# A minibinder against a bacterial peptidyl-prolyl cis-trans isomerase

The starting design was a 78-residue minibinder that paired its first strand with the C-terminal stretch of a bacterial peptidyl-prolyl cis-trans isomerase.

Target: MKIAKNTVVTVHYKLSDAQNNMLEDGQEPIVYLHGGYDDTLPALEKALDGQDIGYKTMIQVEPEDAFGEYDSALLKIEQRELFPEALEIGMQFEGIPDNADPADEPAIYVVTDIADGKVILDGNHPLAGIALRFELTVTDVRAATEKEIEQGHVNDIDDQDDDESGNDHFRSIVLH

Starting binder: RRYLLRRRRRRRRREFIFFYDENGRLLYEVIITRYLDTGEIEFRLYGNGRWHPYFEAPYSEEAYEKYYRRILRIIGLQ

The predicted pose of the binder on its target:
């Protein structure tokens, strides 16, 4: 079966930077729904479209098409007293939310420096500004199910209890 | 943001815990998210005009208890 819209593709990969330094050797393959569902990177879809099982390729993806350009606006300088006493470089924090939407993915900042009563935080993805090389091998292609097409992503093996998903639990505690 | 080479985190259960003072003023909000498709658990803490540590780990009862206890310690309920 050729890779086309509404096929589910299994692809093994190796991930390197532009100097061929290994970044990730995906211990498990990726499995995604092909056809513009954003279930994987568009550059991977473009490289694999129309290909068959056993296809091998190497592609380079520029930062703007991967994890983005490095953005210096995501550096923050904060007062040391806003942080816990036990503070180290490499610790992760979520920002002080004035209007945080708890439904959103967290905005994670990493401490990169602590000096002169200040804390330097970096909110960039670790791979921001890095061109990526993917070595890809297609190992399986199947037709997507109607459920996968409707939801826009591959089925996961435990995807049977929809009642558990989206059920939020609330508690209130009074501090004395 | 798309998680290129990671399993998708679409199925989740969230626990929201609101901490108030004796006058009913909100002091802290804790959000504990269990991602059912990836098996991860995530702890987010807001309040008191401070930056608070972010925690994420593979789900287990031990991990839940460990990080919940850390949050209680941060907010002074050790």
């Amino acid at each position: 079966m050729k890779i086309a819209k509404n096929t589910v593709v299994t692809v093994h990969y190796k991930l390197s930077d532009a100097q061929n330094n290994m970044l990730e050797d995906g211990q498990e393959p990726i499995v995604y729904l092909h056809g513009g569902y954003d279930d994987t990177l568009p550059a991977l879809e473009k490289a694999l479209d129309g290909q068959d099982i056993g296809y091998k390729t190497m592609i380079q993806v520029e930062p703007e098409d991967a994890f983005g350009e490095y953005d210096s606006a995501l550096l923050k300088i904060e007062q040391r007293e806003l942080f816990p006493e036990a503070l180290e470089i490499g610790m992760q924090f979520e920002g002080i939310p004035d209007n945080a939407d708890p439904a959103d993915e967290p905005a994670i900042y990493v401490v990169t420096d602590i000096a002169d009563g200040k804390v330097i935080l970096d909110g960039n993805h670790p791979l921001a500004g890095i061109a990526l090389r993917f070595e890809l091998t297609v190992t399986d292609v199947r037709a997507a199910t109607e459920k996968e097409i409707e939801q826009g992503h591959v089925n996961d093996i435990d995807d049977q209890d929809d009642d558990e998903s989206g059920n939020d639990h609330f508690r209130s505690i009074v501090l004395h | 943001r798309r998680y290129l080479l990671r399993r998708r985190r679409r199925r989740r259960r969230r626990e929201f815990i609101f901490f108030y003072d004796e006058n009913g003023r909100l002091l802290y909000e804790v959000i504990i998210t269990r991602y059912l498709d990836t098996g991860e658990i995530e702890f987010r803490l807001y309040g008191n005009g401070r930056w608070h540590p972010y925690f994420e780990a593979p789900y287990s009862e031990e991990a839940y208890e460990k990080y919940y206890r850390r949050i209680l310690r941060i907010i002074g309920l050790q």

Binder residues 12 to 20 ran alongside target residues 166 to 175. Elsewhere, binder Trp51 sat among target Leu82, Phe83, Phe93 and Leu121, binder Arg44 formed a salt bridge with target Glu94, and Leu4 in the binder's first helix rested against target Leu41 and Phe134. All structures and effects described here were computed, not measured.

1. With the starting design as the baseline, Arg14→Pro with Phe19→Arg lowered predicted affinity. Pro14 reached target Phe170 but gave up the salt bridge to Asp168 and backbone pairing with His169, while Arg19 traded target Ile173 for His176. The binder also shifted. Proline has no amide hydrogen to offer a neighbouring strand, though either mutation could have been responsible.

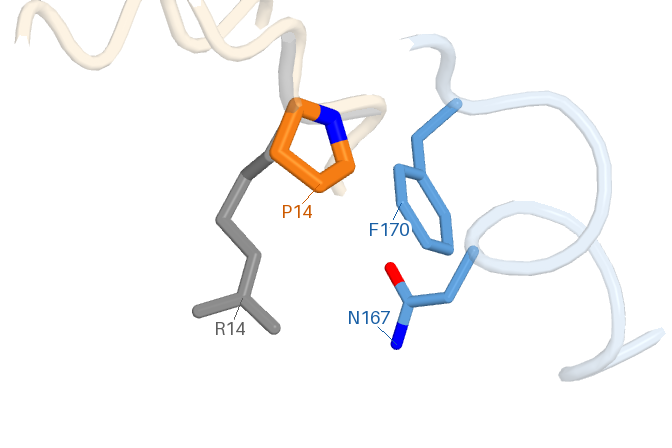
Arg14→Pro near target Asn167 and Phe170, with the old binder laid onto the new pose (old side chain gray, new orange, target residues blue). Each close-up shows one of several predicted models, with close polar atoms joined by dashes; the text goes by what most predictions agree on, which may be fewer bonds.

2. Arg44→Asn was predicted to impair binding severely. From the third strand, arginine had paired with target Glu94 and hydrogen-bonded to the backbone of Pro102 and Asp104. The mutant could not be placed reliably, probably because short, neutral asparagine cannot span this acidic patch.

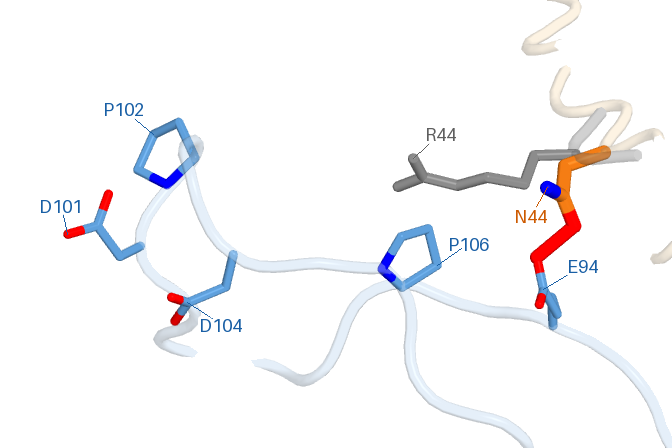
Arg44→Asn with target Glu94, Pro102, Asp104 and Pro106.

3. Consider Glu22→Tyr, which tended to leave modelled binding alone. The loop glutamate had leaned on the target's terminal His176, whereas tyrosine only grazed Val174, Leu175 and His176. This fringe contact seemed to matter little, and the mutation was not kept.

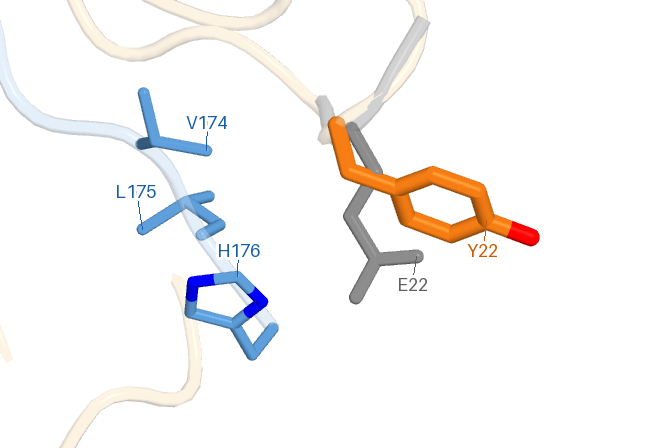
Glu22→Tyr beside target Val174, Leu175 and His176.

4. Against the working design, Phe16→Thr with Glu42→Leu sharply lowered predicted affinity. Binder Phe16 had lain against target Asp168 and Phe170, and binder Glu42 against target Pro106. No dependable complex emerged. Threonine may cover too little surface, but its effect could not be separated from the leucine's.

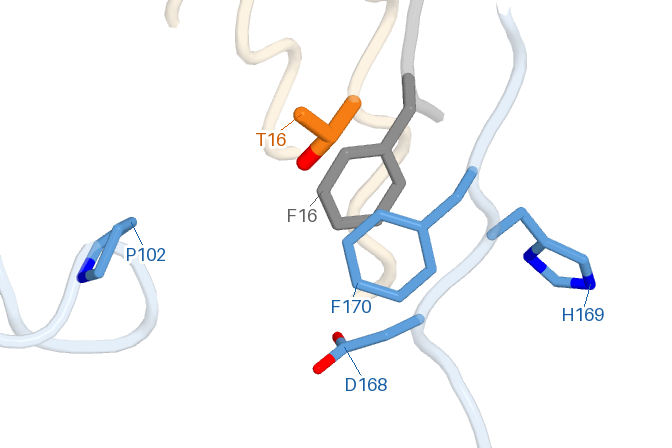
Phe16→Thr near target Asp168, His169 and Phe170.

5. Trp51→Ile with Tyr68→Trp was expected to weaken binding greatly, and left the binder's position uncertain. The Trp51 indole had filled a hydrophobic pocket and hydrogen-bonded to target Glu78, while Tyr68, on the binder's second helix, had bonded to target Arg171. Isoleucine plausibly underfilled the pocket, although both mutations may have contributed.

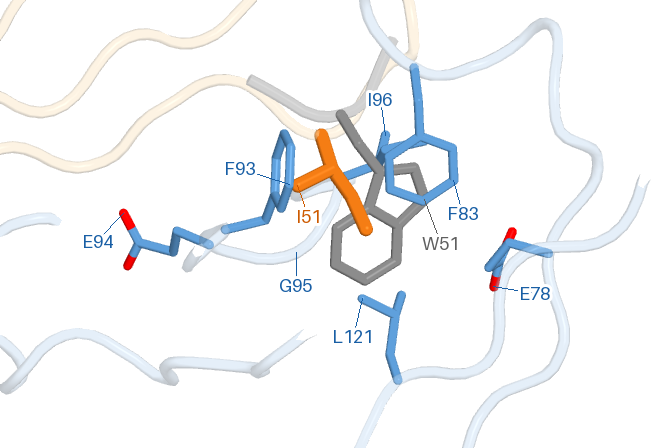
Trp51→Ile, laid onto the earlier pose, among target Glu78, Phe83, Phe93 and Leu121.

6. Take Glu22→Met with Arg44→His, which made computed binding far worse. No trustworthy arrangement remained to compare with the old contacts at target His176 and Glu94. Since position 22 had tolerated tyrosine, suspicion fell on histidine, which, like asparagine, lacks arginine's reach and steady charge.

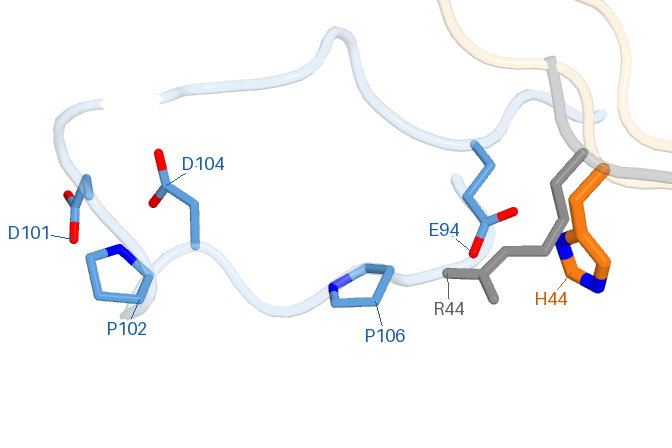
Arg44→His with target Glu94, Pro102, Asp104 and Pro106.

7. Relative to the working design, Asp21→Leu with Arg50→Met cut predicted affinity steeply and gave no convincing complex. Both sat in binder loops: Asp21 had only brushed target Val174 and Leu175, while Arg50 had touched target Leu82 and bonded to the Glu81 backbone. These modest contacts did not explain so large a loss.

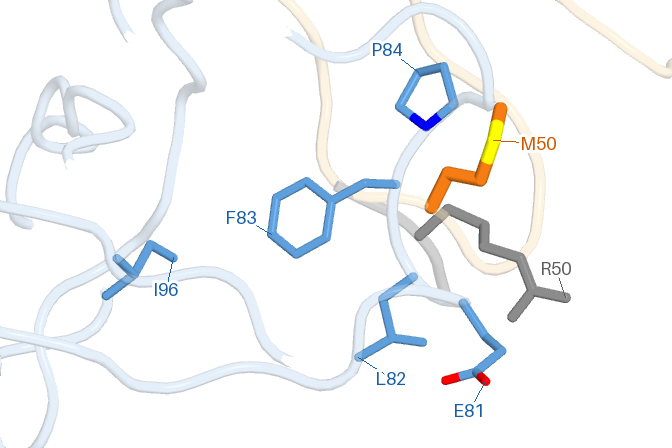
Arg50→Met near target Glu81, Leu82 and Ile96.

8. Glu15→Asp probably made no difference to modelled binding. The shorter acid, on the first strand, lost its salt bridge to target Arg171 and merely skimmed His169, while binder Arg13 and Arg14 picked up target Asn167. The bridge looked dispensable, but Glu15 stayed.

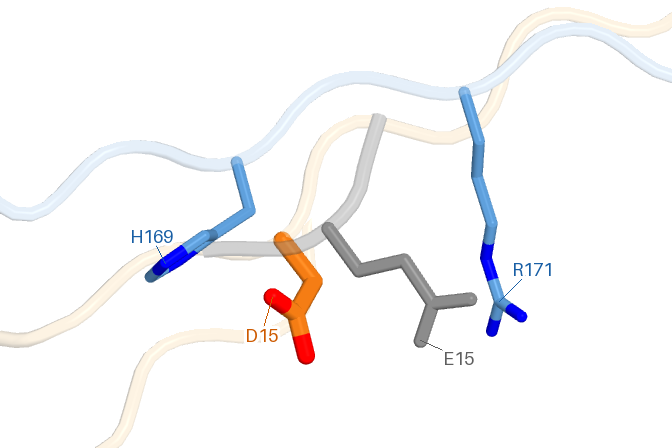
Glu15→Asp beside target His169 and Arg171.

9. Consider Phe16→His, which improved predicted binding. Histidine preserved the strand pairing and the contacts with target Asp168 and Phe170, and added a hydrogen bond to Asp168. A polar ring may suit that partly acidic surface, although salt bridges also rearranged elsewhere, with binder Arg12 gaining target Asp104 and binder Arg14 losing target Asp168. This mutant became the working design.

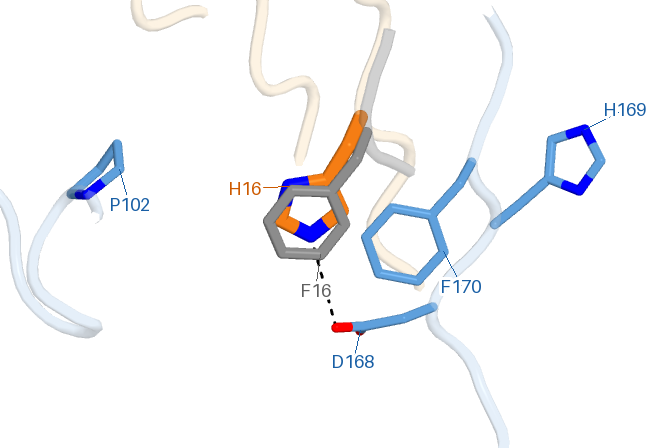
Phe16→His near target Asp168, His169 and Phe170.

10. Gly49→Leu kept computed affinity at the new baseline. The loop glycine had scarcely met target Leu82 and Ile96, and leucine found no lasting partner despite its bulk. Contacts gained by the binder's second helix came with losses at target Asp104, and glycine was retained.

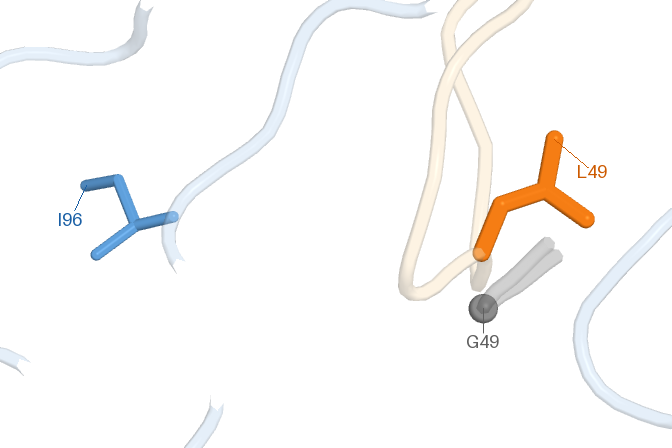
Gly49→Leu near target Ile96.

11. Glu15→Tyr with Trp51→Glu was predicted to damage binding badly, with no reliable docking. The pair removed the acid facing target Arg171 and the indole from the pocket. Losing that salt bridge had been tolerated before, so the likelier cause was a carboxylate placed among hydrophobic residues and beside target Glu78.

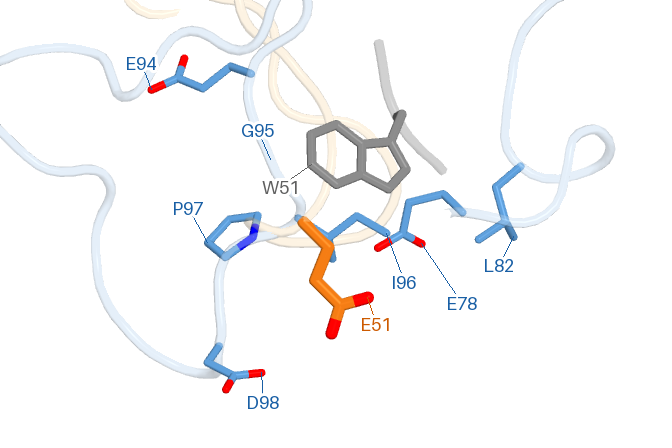
Trp51→Glu, laid onto the earlier pose, near target Glu78, Leu82 and Glu94.

12. Take Arg7→Leu with Arg50→Pro, which strengthened modelled binding. Arg7, in the first helix, had lacked a stable partner, whereas leucine made a hydrophobic contact with target Leu41. Pro50 stayed against target Leu82 without the bond to Glu81, perhaps stiffening its loop. The binder shifted, bringing its Tyr3 to target Glu24 and Leu127 and its Leu4 to target Tyr13. Neither mutation could be credited alone, and both were carried forward.

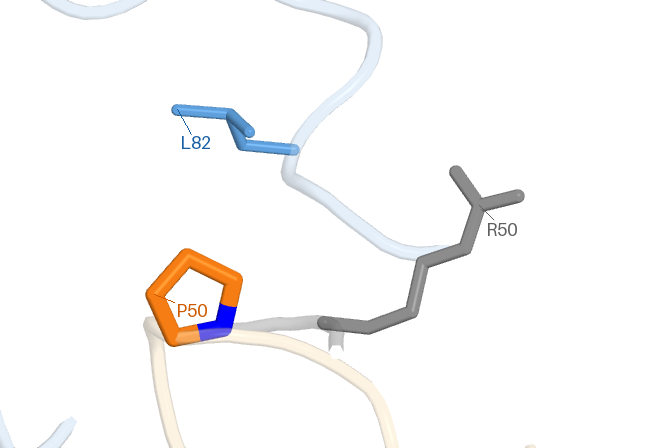
Arg50→Pro beside target Leu82, with the old binder laid onto the new pose.

13. With this working design as the baseline, Asp37→Asn left predicted affinity about level. The loop aspartate had made no consistent contact, while neutral asparagine settled against target Asp156, which also paired with binder Arg10. Removing a like charge made chemical sense but brought no clear benefit, so it was not adopted.

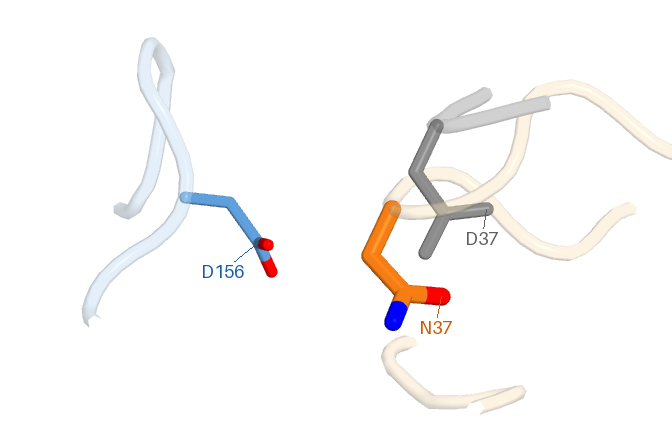
Asp37→Asn beside target Asp156.

14. Trp51→Phe was computed to impair binding severely. Phenylalanine still occupied the pocket but lost the hydrogen bond to target Glu78 and the contacts with Glu94 and Tyr109. Binder Arg10 also let go of target Asp39 and His153. This single mutation suggested that the pocket needs the indole's size, its NH donor or both.

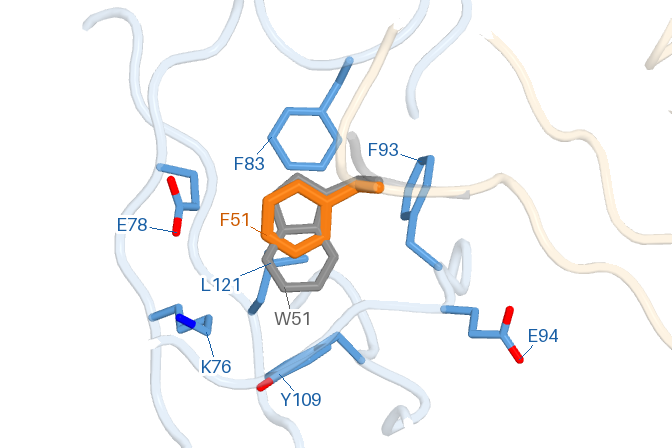
Trp51→Phe among target Glu78, Phe83, Phe93, Tyr109 and Leu121.

15. Consider Phe18→Pro, which tended to leave predicted binding unchanged. Proline exchanged target Phe170 for Ser172 and lost backbone pairing with Arg171, while keeping it with Ile173. The rest of the long strand presumably held the register. Phe18 remained in place.

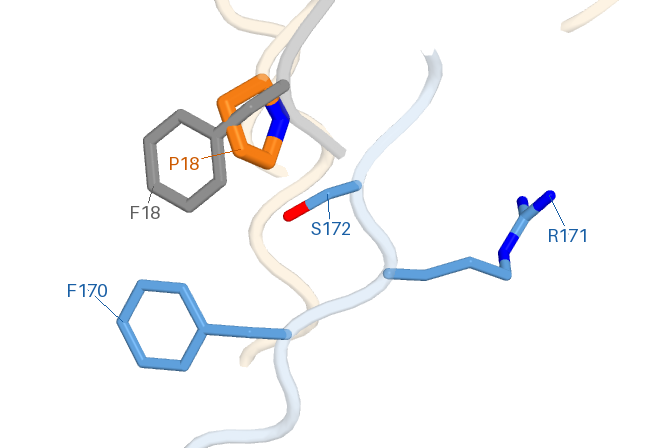
Phe18→Pro along target Phe170, Arg171 and Ser172.

16. Compared with the working design, the reversion His16→Phe held expected affinity at baseline. The hydrogen bond to target Asp168 disappeared, but binder Arg14 regained its salt bridge there, possibly compensating. Histidine was kept, though its earlier advantage evidently depended on the surrounding design.

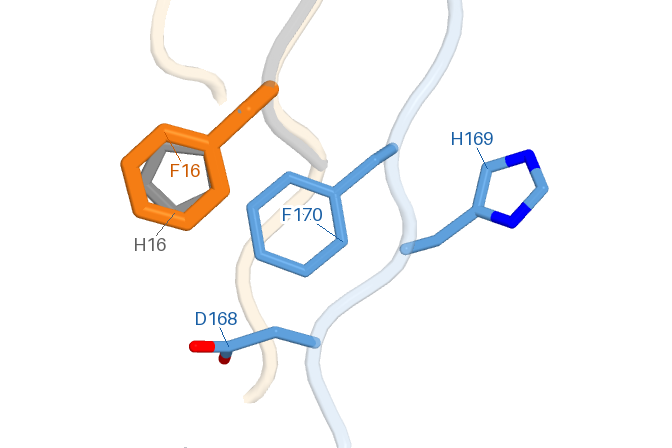
His16→Phe near target Asp168, His169 and Phe170.

17. Tyr20→Phe probably had no effect on computed binding. Either ring rested on target Ser172, with the backbone paired to Ile173 and Leu175. The hydroxyl appeared to add little, and the working design stood.

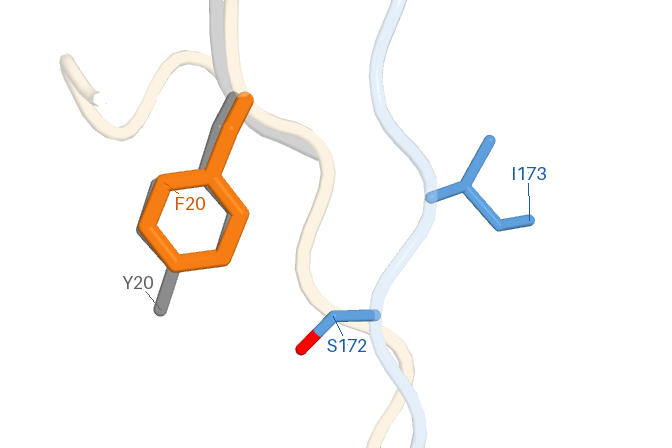
Tyr20→Phe beside target Ser172 and Ile173.

18. Take Pro50→Arg with Trp51→Phe, which greatly worsened predicted binding. Arg50 left target Leu82 for salt bridges with Glu78 and Asp98, while Phe51 lost the hydrogen bond to target Glu78 and contact with Leu82, Glu94 and Tyr109. Binder Tyr3 also parted from target Glu24 and Leu127. Phenylalanine alone had been very costly, and the new bridges apparently could not rescue it.

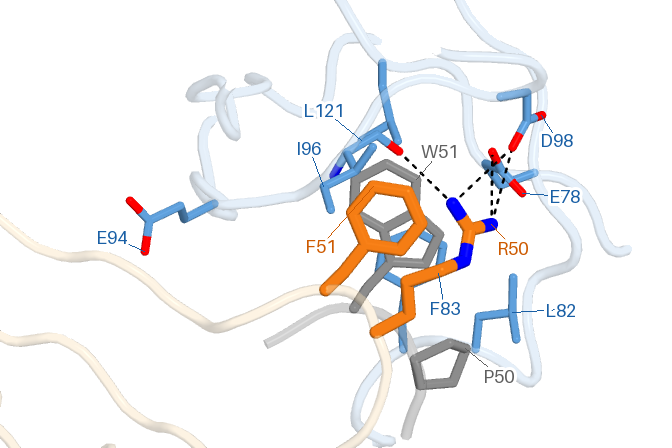
Pro50→Arg and Trp51→Phe with target Glu78, Leu82, Phe83 and Asp98.

The best design carried Arg7→Leu, Phe16→His and Arg50→Pro, and was predicted to bind far better than the start.

Final binder: RRYLLRLRRRRRRREHIFFYDENGRLLYEVIITRYLDTGEIEFRLYGNGPWHPYFEAPYSEEAYEKYYRRILRIIGLQ

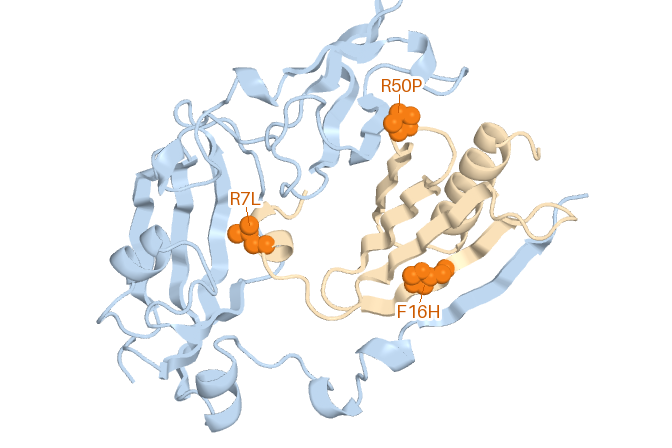
The final complex, with the target pale blue, the binder pale orange and side chains that differ from the start as orange spheres.

For this target, the predictions favored two binder anchors above all: tryptophan at 51, filling the target's Phe83 and Phe93 pocket while bonding to Glu78, and arginine at 44, long and charged enough to engage target Glu94. They also favored leucine at 7 together with proline at 50, a combination that seated the first helix's Tyr3, Leu4 and Leu7 on the target's hydrophobic surface around Tyr13, Leu41 and Leu127.

Along the paired strand, the favored designs kept extended backbone hydrogen bonding and a ring at binder position 16, either histidine or phenylalanine, while the single mutations at 15, 18 and 20 changed little. The predictions argued most strongly against smaller or acidic residues at 51 and shorter, neutral ones at 44. Proline at 14, threonine at 16, arginine at 19, leucine at 21 or 42 and methionine at 50 also warranted caution, although each was seen only alongside another mutation.